A phenylalanine on a loop of the target, a DUF5710 domain-containing protein from Xenorhabdus, lies where several parts of a 64-residue minibinder meet. The binder's N-terminal strand pairs with a target strand nearby, while its third helix runs across the neighboring surface. All structures and effects on binding here are computed rather than measured, so they may be mistaken.

Target sequence: KHMLRIDLNVPDDEYEQARKLGARWDAAAQIWYIDNSVDPTPFMNWLPFYNVHAEYWYLAQTQASCPHCHKHTTVTAFMLPAGHQLLEADNGDEPGTEVDYTEQDSPAFLFYIADIPSLVRNVLPGFHHRLRKAVSQRLRRQHWINHCEHCDVQQDDTELFAEVGGAFFSCVQRASGSYSAASYRSAVCGVL

Starting binder: MLRIFVYTPAMFRRLRGRPRDRDDDDNDIFIEYLMEKFPGLSPEQVRRRLKKAFLKLLKKEIKR

Predicted starting complex, target first:
Amino acid sequence: KHMLRIDLNVPDDEYEQARKLGARWDAAAQIWYIDNSVDPTPFMNWLPFYNVHAEYWYLAQTQASCPHCHKHTTVTAFMLPAGHQLLEADNGDEPGTEVDYTEQDSPAFLFYIADIPSLVRNVLPGFHHRLRKAVSQRLRRQHWINHCEHCDVQQDDTELFAEVGGAFFSCVQRASGSYSAASYRSAVCGVL
Amino acid sequence: MLRIFVYTPAMFRRLRGRPRDRDDDDNDIFIEYLMEKFPGLSPEQVRRRLKKAFLKLLKKEIKR
Repeated sequence: KHMLRIDLNVPDDEYEQARKLGARWDAAAQIWYIDNSVDPTPFMNWLPFYNVHAEYWYLAQTQASCPHCHKHTTVTAFMLPAGHQLLEADNGDEPGTEVDYTEQDSPAFLFYIADIPSLVRNVLPGFHHRLRKAVSQRLRRQHWINHCEHCDVQQDDTELFAEVGGAFFSCVQRASGSYSAASYRSAVCGVL
Repeated sequence: MLRIFVYTPAMFRRLRGRPRDRDDDDNDIFIEYLMEKFPGLSPEQVRRRLKKAFLKLLKKEIKR
């Protein structure tokens, strides 16, 4: 009931195999996918890696001061309520421990996002041109990055999410050290 | 349902000081980190474990 669509990473020379197994082609997104109508087991080798899973999610918006042009720009983030799941990458020191998803008991903002499924990208039209995939100086890798609406300069995720004074700093939702600050009140719940 | 891949602190440590390489995609760096947890497995075997964990999650969601 909760799984509706999973994008698949199908190499160009395996398209016919995917089609024969029952995957569907999304021409707008240029990607193969499956949904709840098929058993996902035959598609295991094409499954993407997602280390975050959430039944409910929000898009939060607030204002950040652009470090280049000094104007205020809207920045957007994914915010997850408690109950979301993370694939554990470091689960202690036990040898042979299986990799599995564990439920988180606190809300979180997501940053340094490497990959977003096509269905989620399709519902971001109002934010897409400011939040887009680009190579960051800090990570030297592509990830989804906010850009200033005035000068198009990247708004660094570490500064936004992990440093005091950042627009999305702290899981306790403080913008200036006050609990009454509502730095992300314009949230839209995304479900599908 | 939101399913996203994010860089984790463990991945940041492996990216720092690492030359940008034609072989480096985000999954490869995550696989290398996990190979420390599963000594003796090939990268393909670790990838299979990751995909099995995701498949297990998907099957639970279908049953609901």

Mutations are always in the binder, and each variant is built on the running best and compared with it.

What does L57V do in the third helix?

It is predicted to be advantageous and is carried forward. Valine keeps leucine's contact with target Y101 but lets go of target H53, which binder F54 now touches. The shorter side chain may let the helix settle more comfortably.

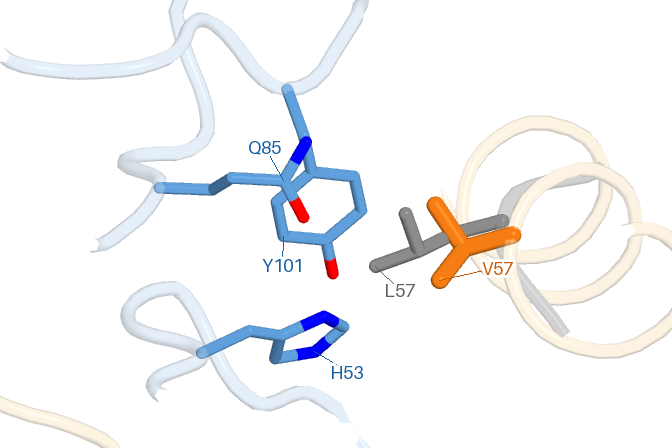
L57V beside target H53, Q85 and Y101, with the old side chain gray, the new one orange and target residues blue. Each close-up shows one of several predicted models, with close polar atoms joined by dashes; some don't hold up in repeat predictions, and the text doesn't count them.

How does R3M/I31L/R49Q/K56Y fare?

This variant is predicted to be damaging. On the binder's strand, methionine loses arginine's hydrogen bond to target H53 and its contact with target I6. In the third helix, Q49 gains a hydrogen bond to the backbone of target V99, but K56Y removes a salt bridge to target D100. The losses may outweigh the gain.

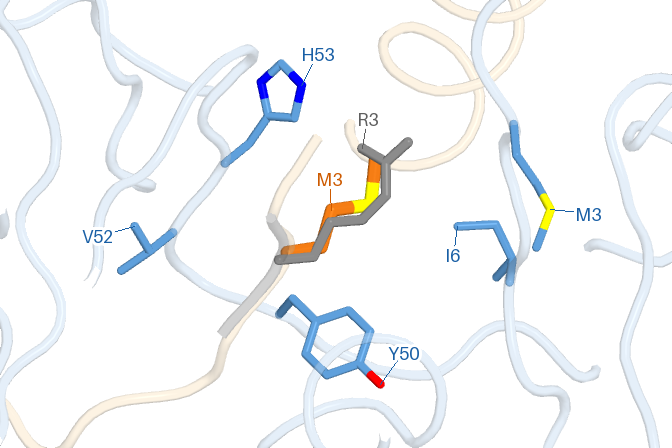
R3M near target I6, Y50 and H53.

What follows from L2G/F5Y/D26Q/R47M?

The predicted effect is damaging, and the binder shifts position. Binder L2 had lain against target W57, F78 and V120 and hydrogen-bonded to the backbone of A54; glycine does neither. Binder Y5 also loses the backbone bonds to target A114 and D115. Flexible glycine may loosen the strand, though its effect is not isolated.

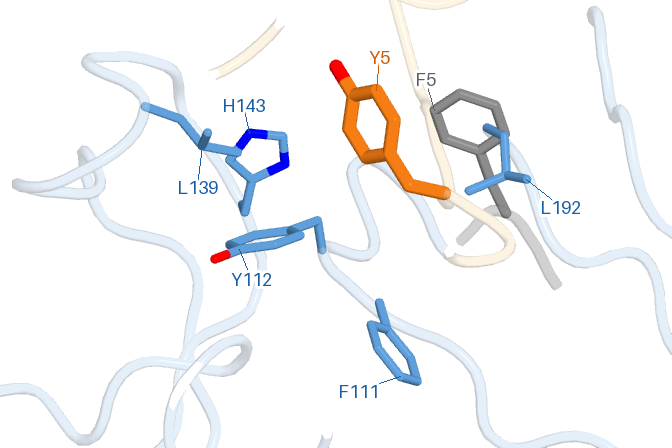
F5Y near target Y112, L139 and L192, with the old binder laid onto the new pose.

What about F5V/V6A/T8S/V57L?

These mutations are also predicted to be damaging. Just past the strand, V5 loses the backbone bond to target D115, and A6 trades target V52 and I113 for L110. Smaller side chains probably fill this surface less well, and the variant also undoes the favorable L57V.

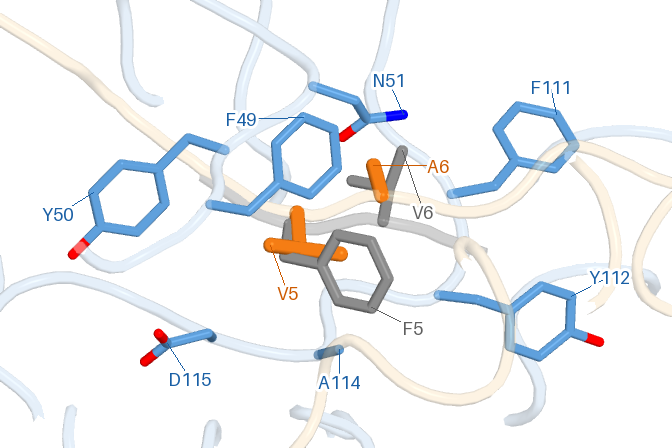
F5V/V6A among target Y50, N51, A114 and D115.

How does R3I/P19Y/F30V/K51Y compare?

It is predicted to be severely damaging. Binder I3 cannot make arginine's hydrogen bond to target H53 and no longer reaches target I6. In the third helix, Y51 loses lysine's hydrogen bond to the backbone of target N45, while V30 in the second helix moves from target L87 to F49. Any of these could contribute.

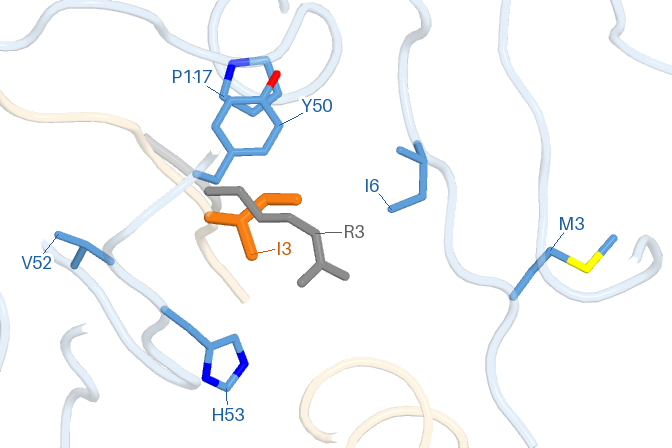
R3I beside target I6, Y50 and H53.

What happens with F5K/F30L/R49K/L58I?

The set is predicted to be advantageous and becomes the running best. Binder K5 keeps the backbone bonds to target A114 and D115 and lies along target F49 and Y50, so a ring seems unnecessary here. K49 forms a salt bridge with target E98, which arginine only grazed. Binder L30 gives up target L87, and I58 retains most of leucine's contacts. Lysines near acidic target residues may explain the gain, but no mutation can be singled out.

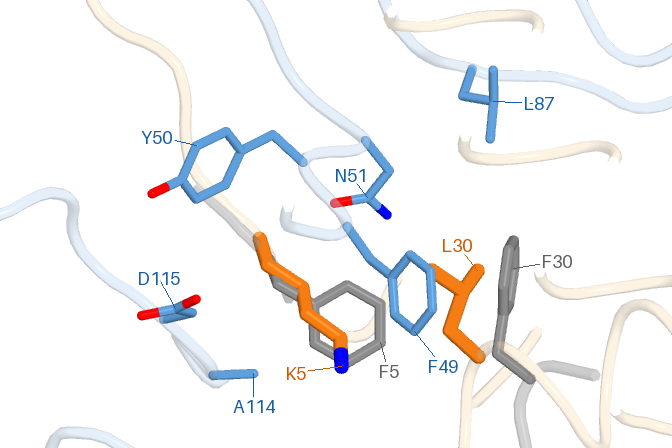
F5K/F30L with target F49, Y50, L87 and D115.

Where does I4V/R47Q/K49H/E61I lead?

The prediction is strongly damaging. On the strand, V4 keeps its backbone pairing but falls short of target L110 and I113. Histidine at binder position 49, usually uncharged, loses the salt bridge to target E98. E61I removes a charge while still touching target L4. This variant cannot separate these effects.

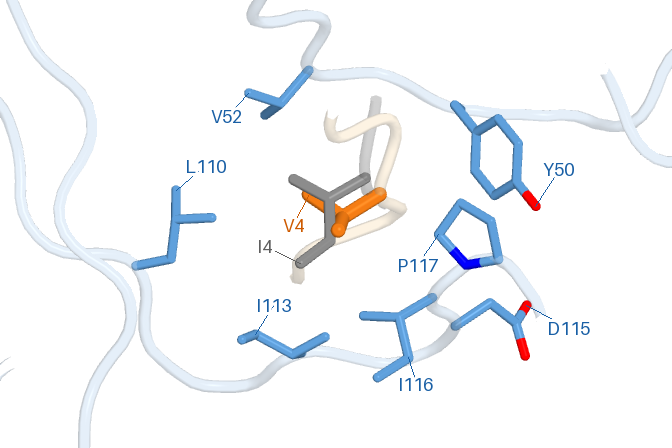
I4V among target V52, L110, I113 and I116.

What is the effect of F12D/L55M/I62V/R64H?

Together they are predicted to be very damaging. F12, in the first helix, had rested against target Y112 and L139, a largely nonpolar patch that probably suits aspartate poorly. Near the binder's end, V62 withdraws from target P40 and only brushes L4. Binder M55 keeps the same partners as leucine.

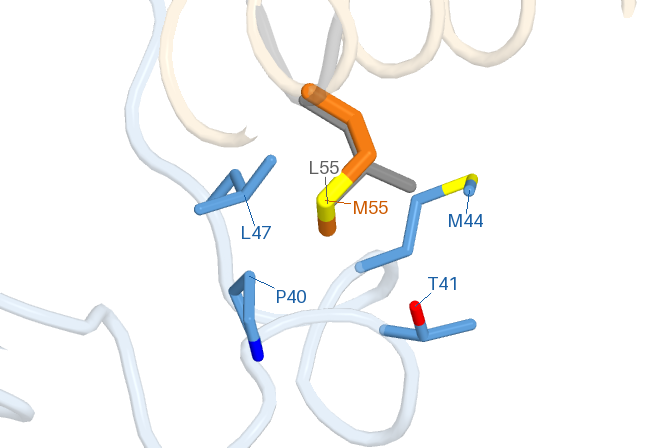
L55M against target P40, T41, M44 and L47.

How does the design respond to M1P/R3F/V6I/F38L?

This combination is predicted to be advantageous and is kept as the running best. Binder F3 covers target I6, Y50 and H53 as arginine did, now with a ring suited to nonpolar and aromatic neighbors. The larger isoleucine at binder position 6 adds target V52 to L110 and I113. Binder P1 and L38 both shed contacts, so better packing around the strand is a plausible, unproven source of the gain.

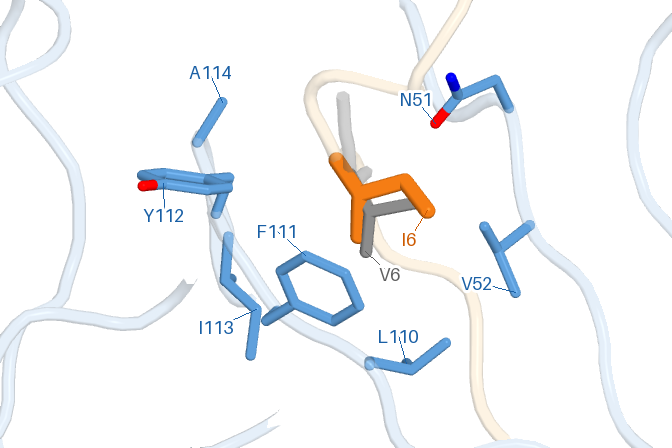
V6I beside target N51, V52, L110 and I113.

What comes of D28V/I31W/K52Y/V57T?

A heavily damaging effect is predicted. Binder positions 28 and 31, around the start of the second helix, both lose touch with target F49, the loop phenylalanine. Binder Y52 and T57 keep their predecessors' partners, although threonine brings a hydroxyl into a packed spot. Uncovering target F49 may be part of the cost.

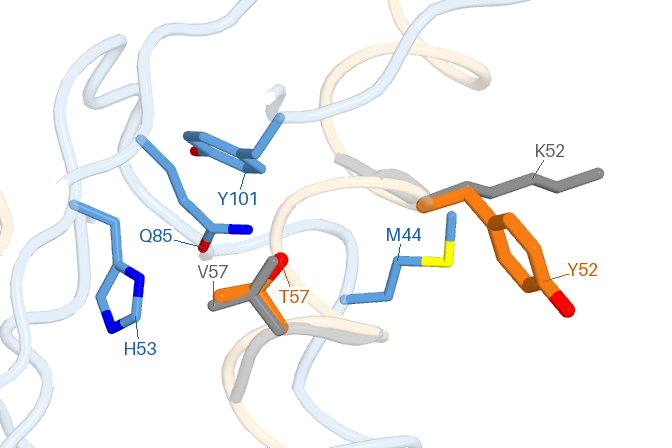
V57T/K52Y with target M44, H53 and Y101.

Does D26S make a difference?

It is predicted to be tolerated, with essentially no change, so the running best stands. Neither aspartate nor serine at this loop position makes lasting contact with the target, which probably explains the indifference.

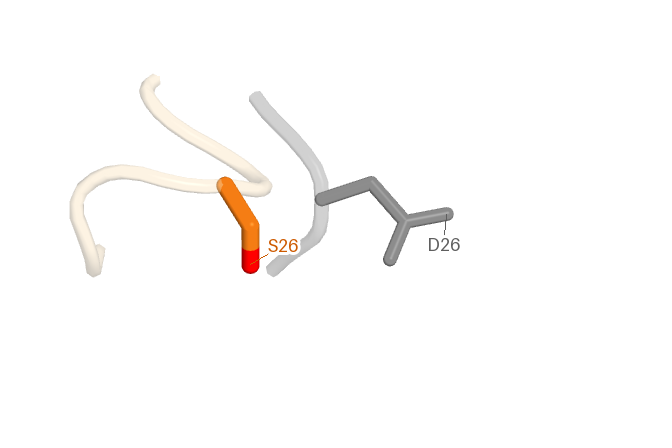
D26S, with no target residue close enough to be drawn.

What does I4Y do on the strand?

This mutation is predicted to be damaging. Tyrosine preserves the backbone bonds to target N51 and V52, but its side chain leaves target V52, F78 and I113 for L80 and P117. The hydrophobic pocket appears to accommodate a bulky, polar-tipped ring poorly.

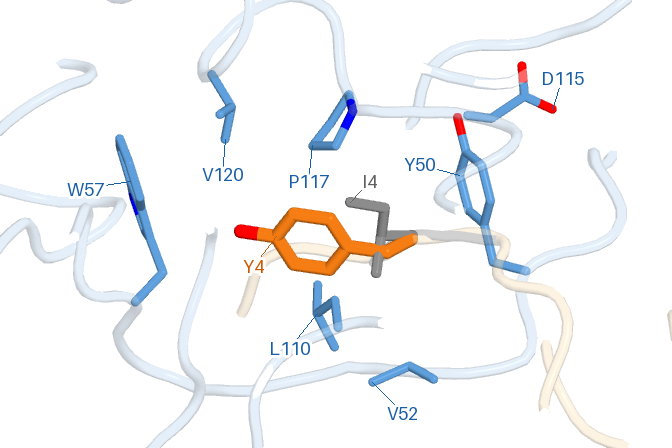
I4Y among target V52, L110 and P117.

And I4P/Y7V/R47F/F54L?

The variant is predicted to be severely damaging. Binder P4 stays paired with the target strand in the model but loses target F78, I113 and I116; lacking an amide hydrogen, proline generally suits strands poorly. Binder V7 gives up target A114 and H143, and L54 gives up target I6 and P48. Several anchors seem to weaken at once.

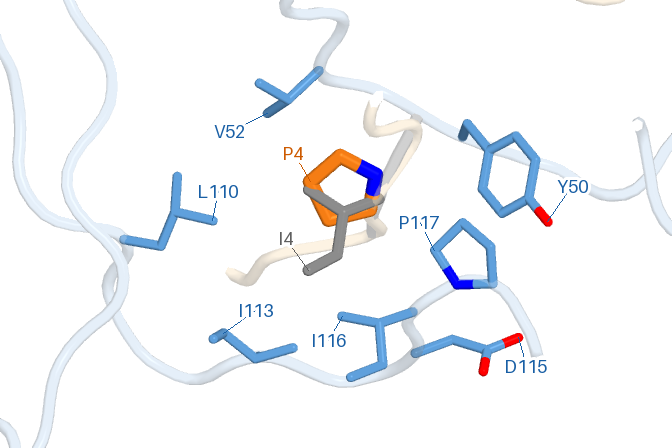
I4P near target V52, L110, I113 and I116.

What does I4V do by itself?

It is predicted to be tolerated, about level with the running best, which keeps isoleucine. Valine holds the backbone pairing and touches target V52 and I116, while losing target F78, L110 and I113. This suggests that tyrosine's problem is bulk or polarity more than lost contacts. The earlier variant containing I4V probably suffers from its other mutations or their combination, although it has a different parent.

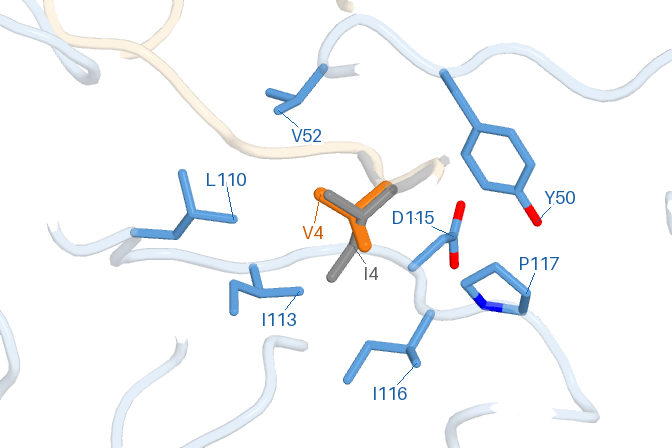
I4V beside target V52, L110, I113 and I116.

How does R64K play out at the C-terminus?

The prediction is neutral: lysine is tolerated but not adopted. It keeps the salt bridge to target E55 and the contact with target H2, so either positive side chain appears to serve.

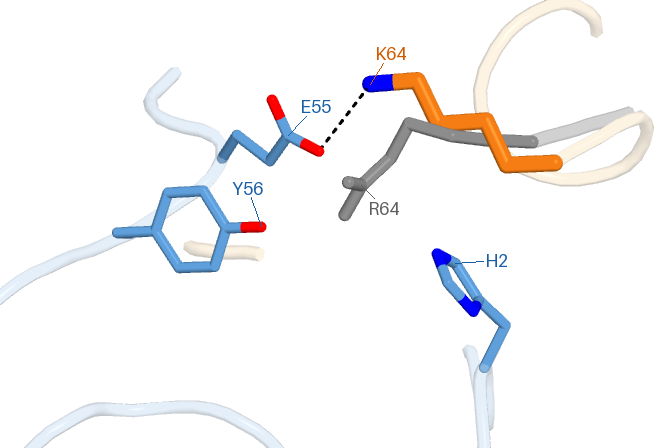
R64K near target H2, E55 and Y56.

What results from P1M/I6V/Y7D/K56R?

These mutations are predicted to be damaging. Binder D7 gains a salt bridge to target R141 and a hydrogen bond to H143, and binder R56 still pairs with target D100. However, binder V6 loses target I113, D7 loses target A114, and F12 comes away from target Y112 and L139. The new polar bonds may not repay the lost nonpolar packing.

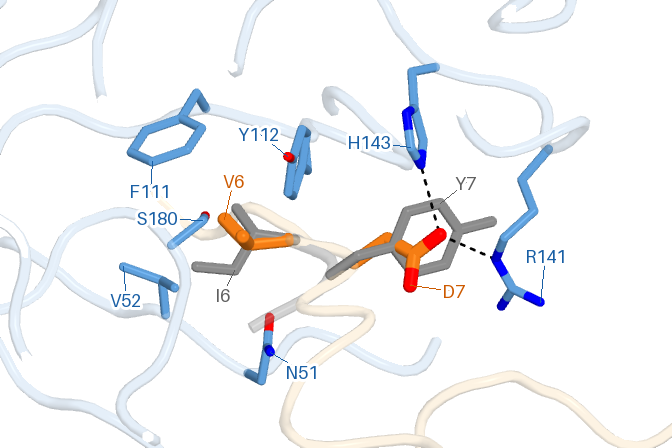
I6V/Y7D with target V52, Y112, R141 and H143.

How does F3L/K37M/L55V/V57W turn out?

It is predicted to be damaging. Binder L3 no longer reaches target I6, and V55 retains target M44 but loses P40 and T41. Binder W57 adds hydrogen bonds to target H53 and Q85. Either these fail to offset the thinner packing or the large ring may carry a cost of its own.

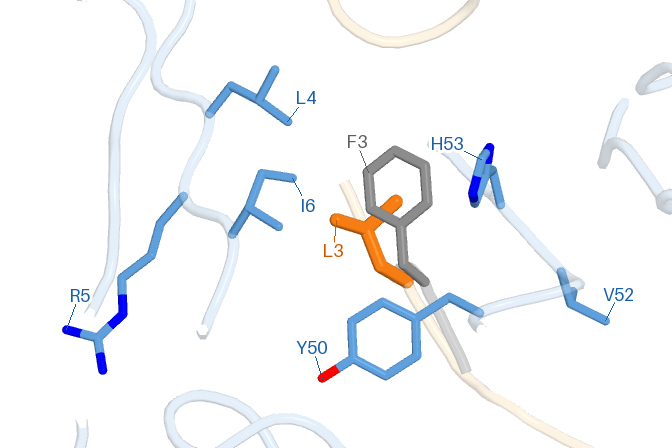
F3L beside target I6, Y50 and H53.

Which design comes out best overall?

The best carries M1P/R3F/F5K/V6I/F30L/F38L/R49K/L57V/L58I. It is predicted to be far better than the starting binder, and its interface is modelled with confidence.

Final binder: PLFIKIYTPAMFRRLRGRPRDRDDDDNDILIEYLMEKLPGLSPEQVRRKLKKAFLKVIKKEIKR

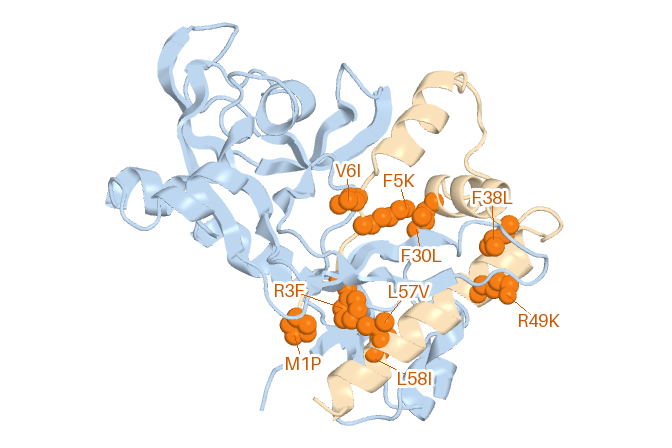
The whole final complex, with the target pale blue, the binder pale orange and side chains that differ from the start as orange spheres.

What does this target want from a binder?

The predictions favor an extended segment at binder positions 2 to 7 whose backbone bonds to target N51, V52, A54, Y112, A114 and D115. Its preferred side chains are leucine at 2, phenylalanine at 3, isoleucine or valine at 4, lysine at 5, isoleucine at 6 and tyrosine at 7. Beyond it, binder F12 covers target Y112 and L139, while binder D28 and I31 help enclose target F49.

Along the third helix, the predictions favor a nonpolar face of F54, L55, I58 and I62, with a compact valine at 57. Binder K49 and K56 meet target E98 and D100, and binder K51 bonds to the backbone of target N45.

The clearest thing to avoid is tyrosine at binder position 4. Glycine or proline within the strand, aspartate in place of the aromatics at 7 and 12, and loss of the helix's salt bridges also look unfavorable. Those warnings, like most of the preferences, rest on mutations made in groups and are less certain.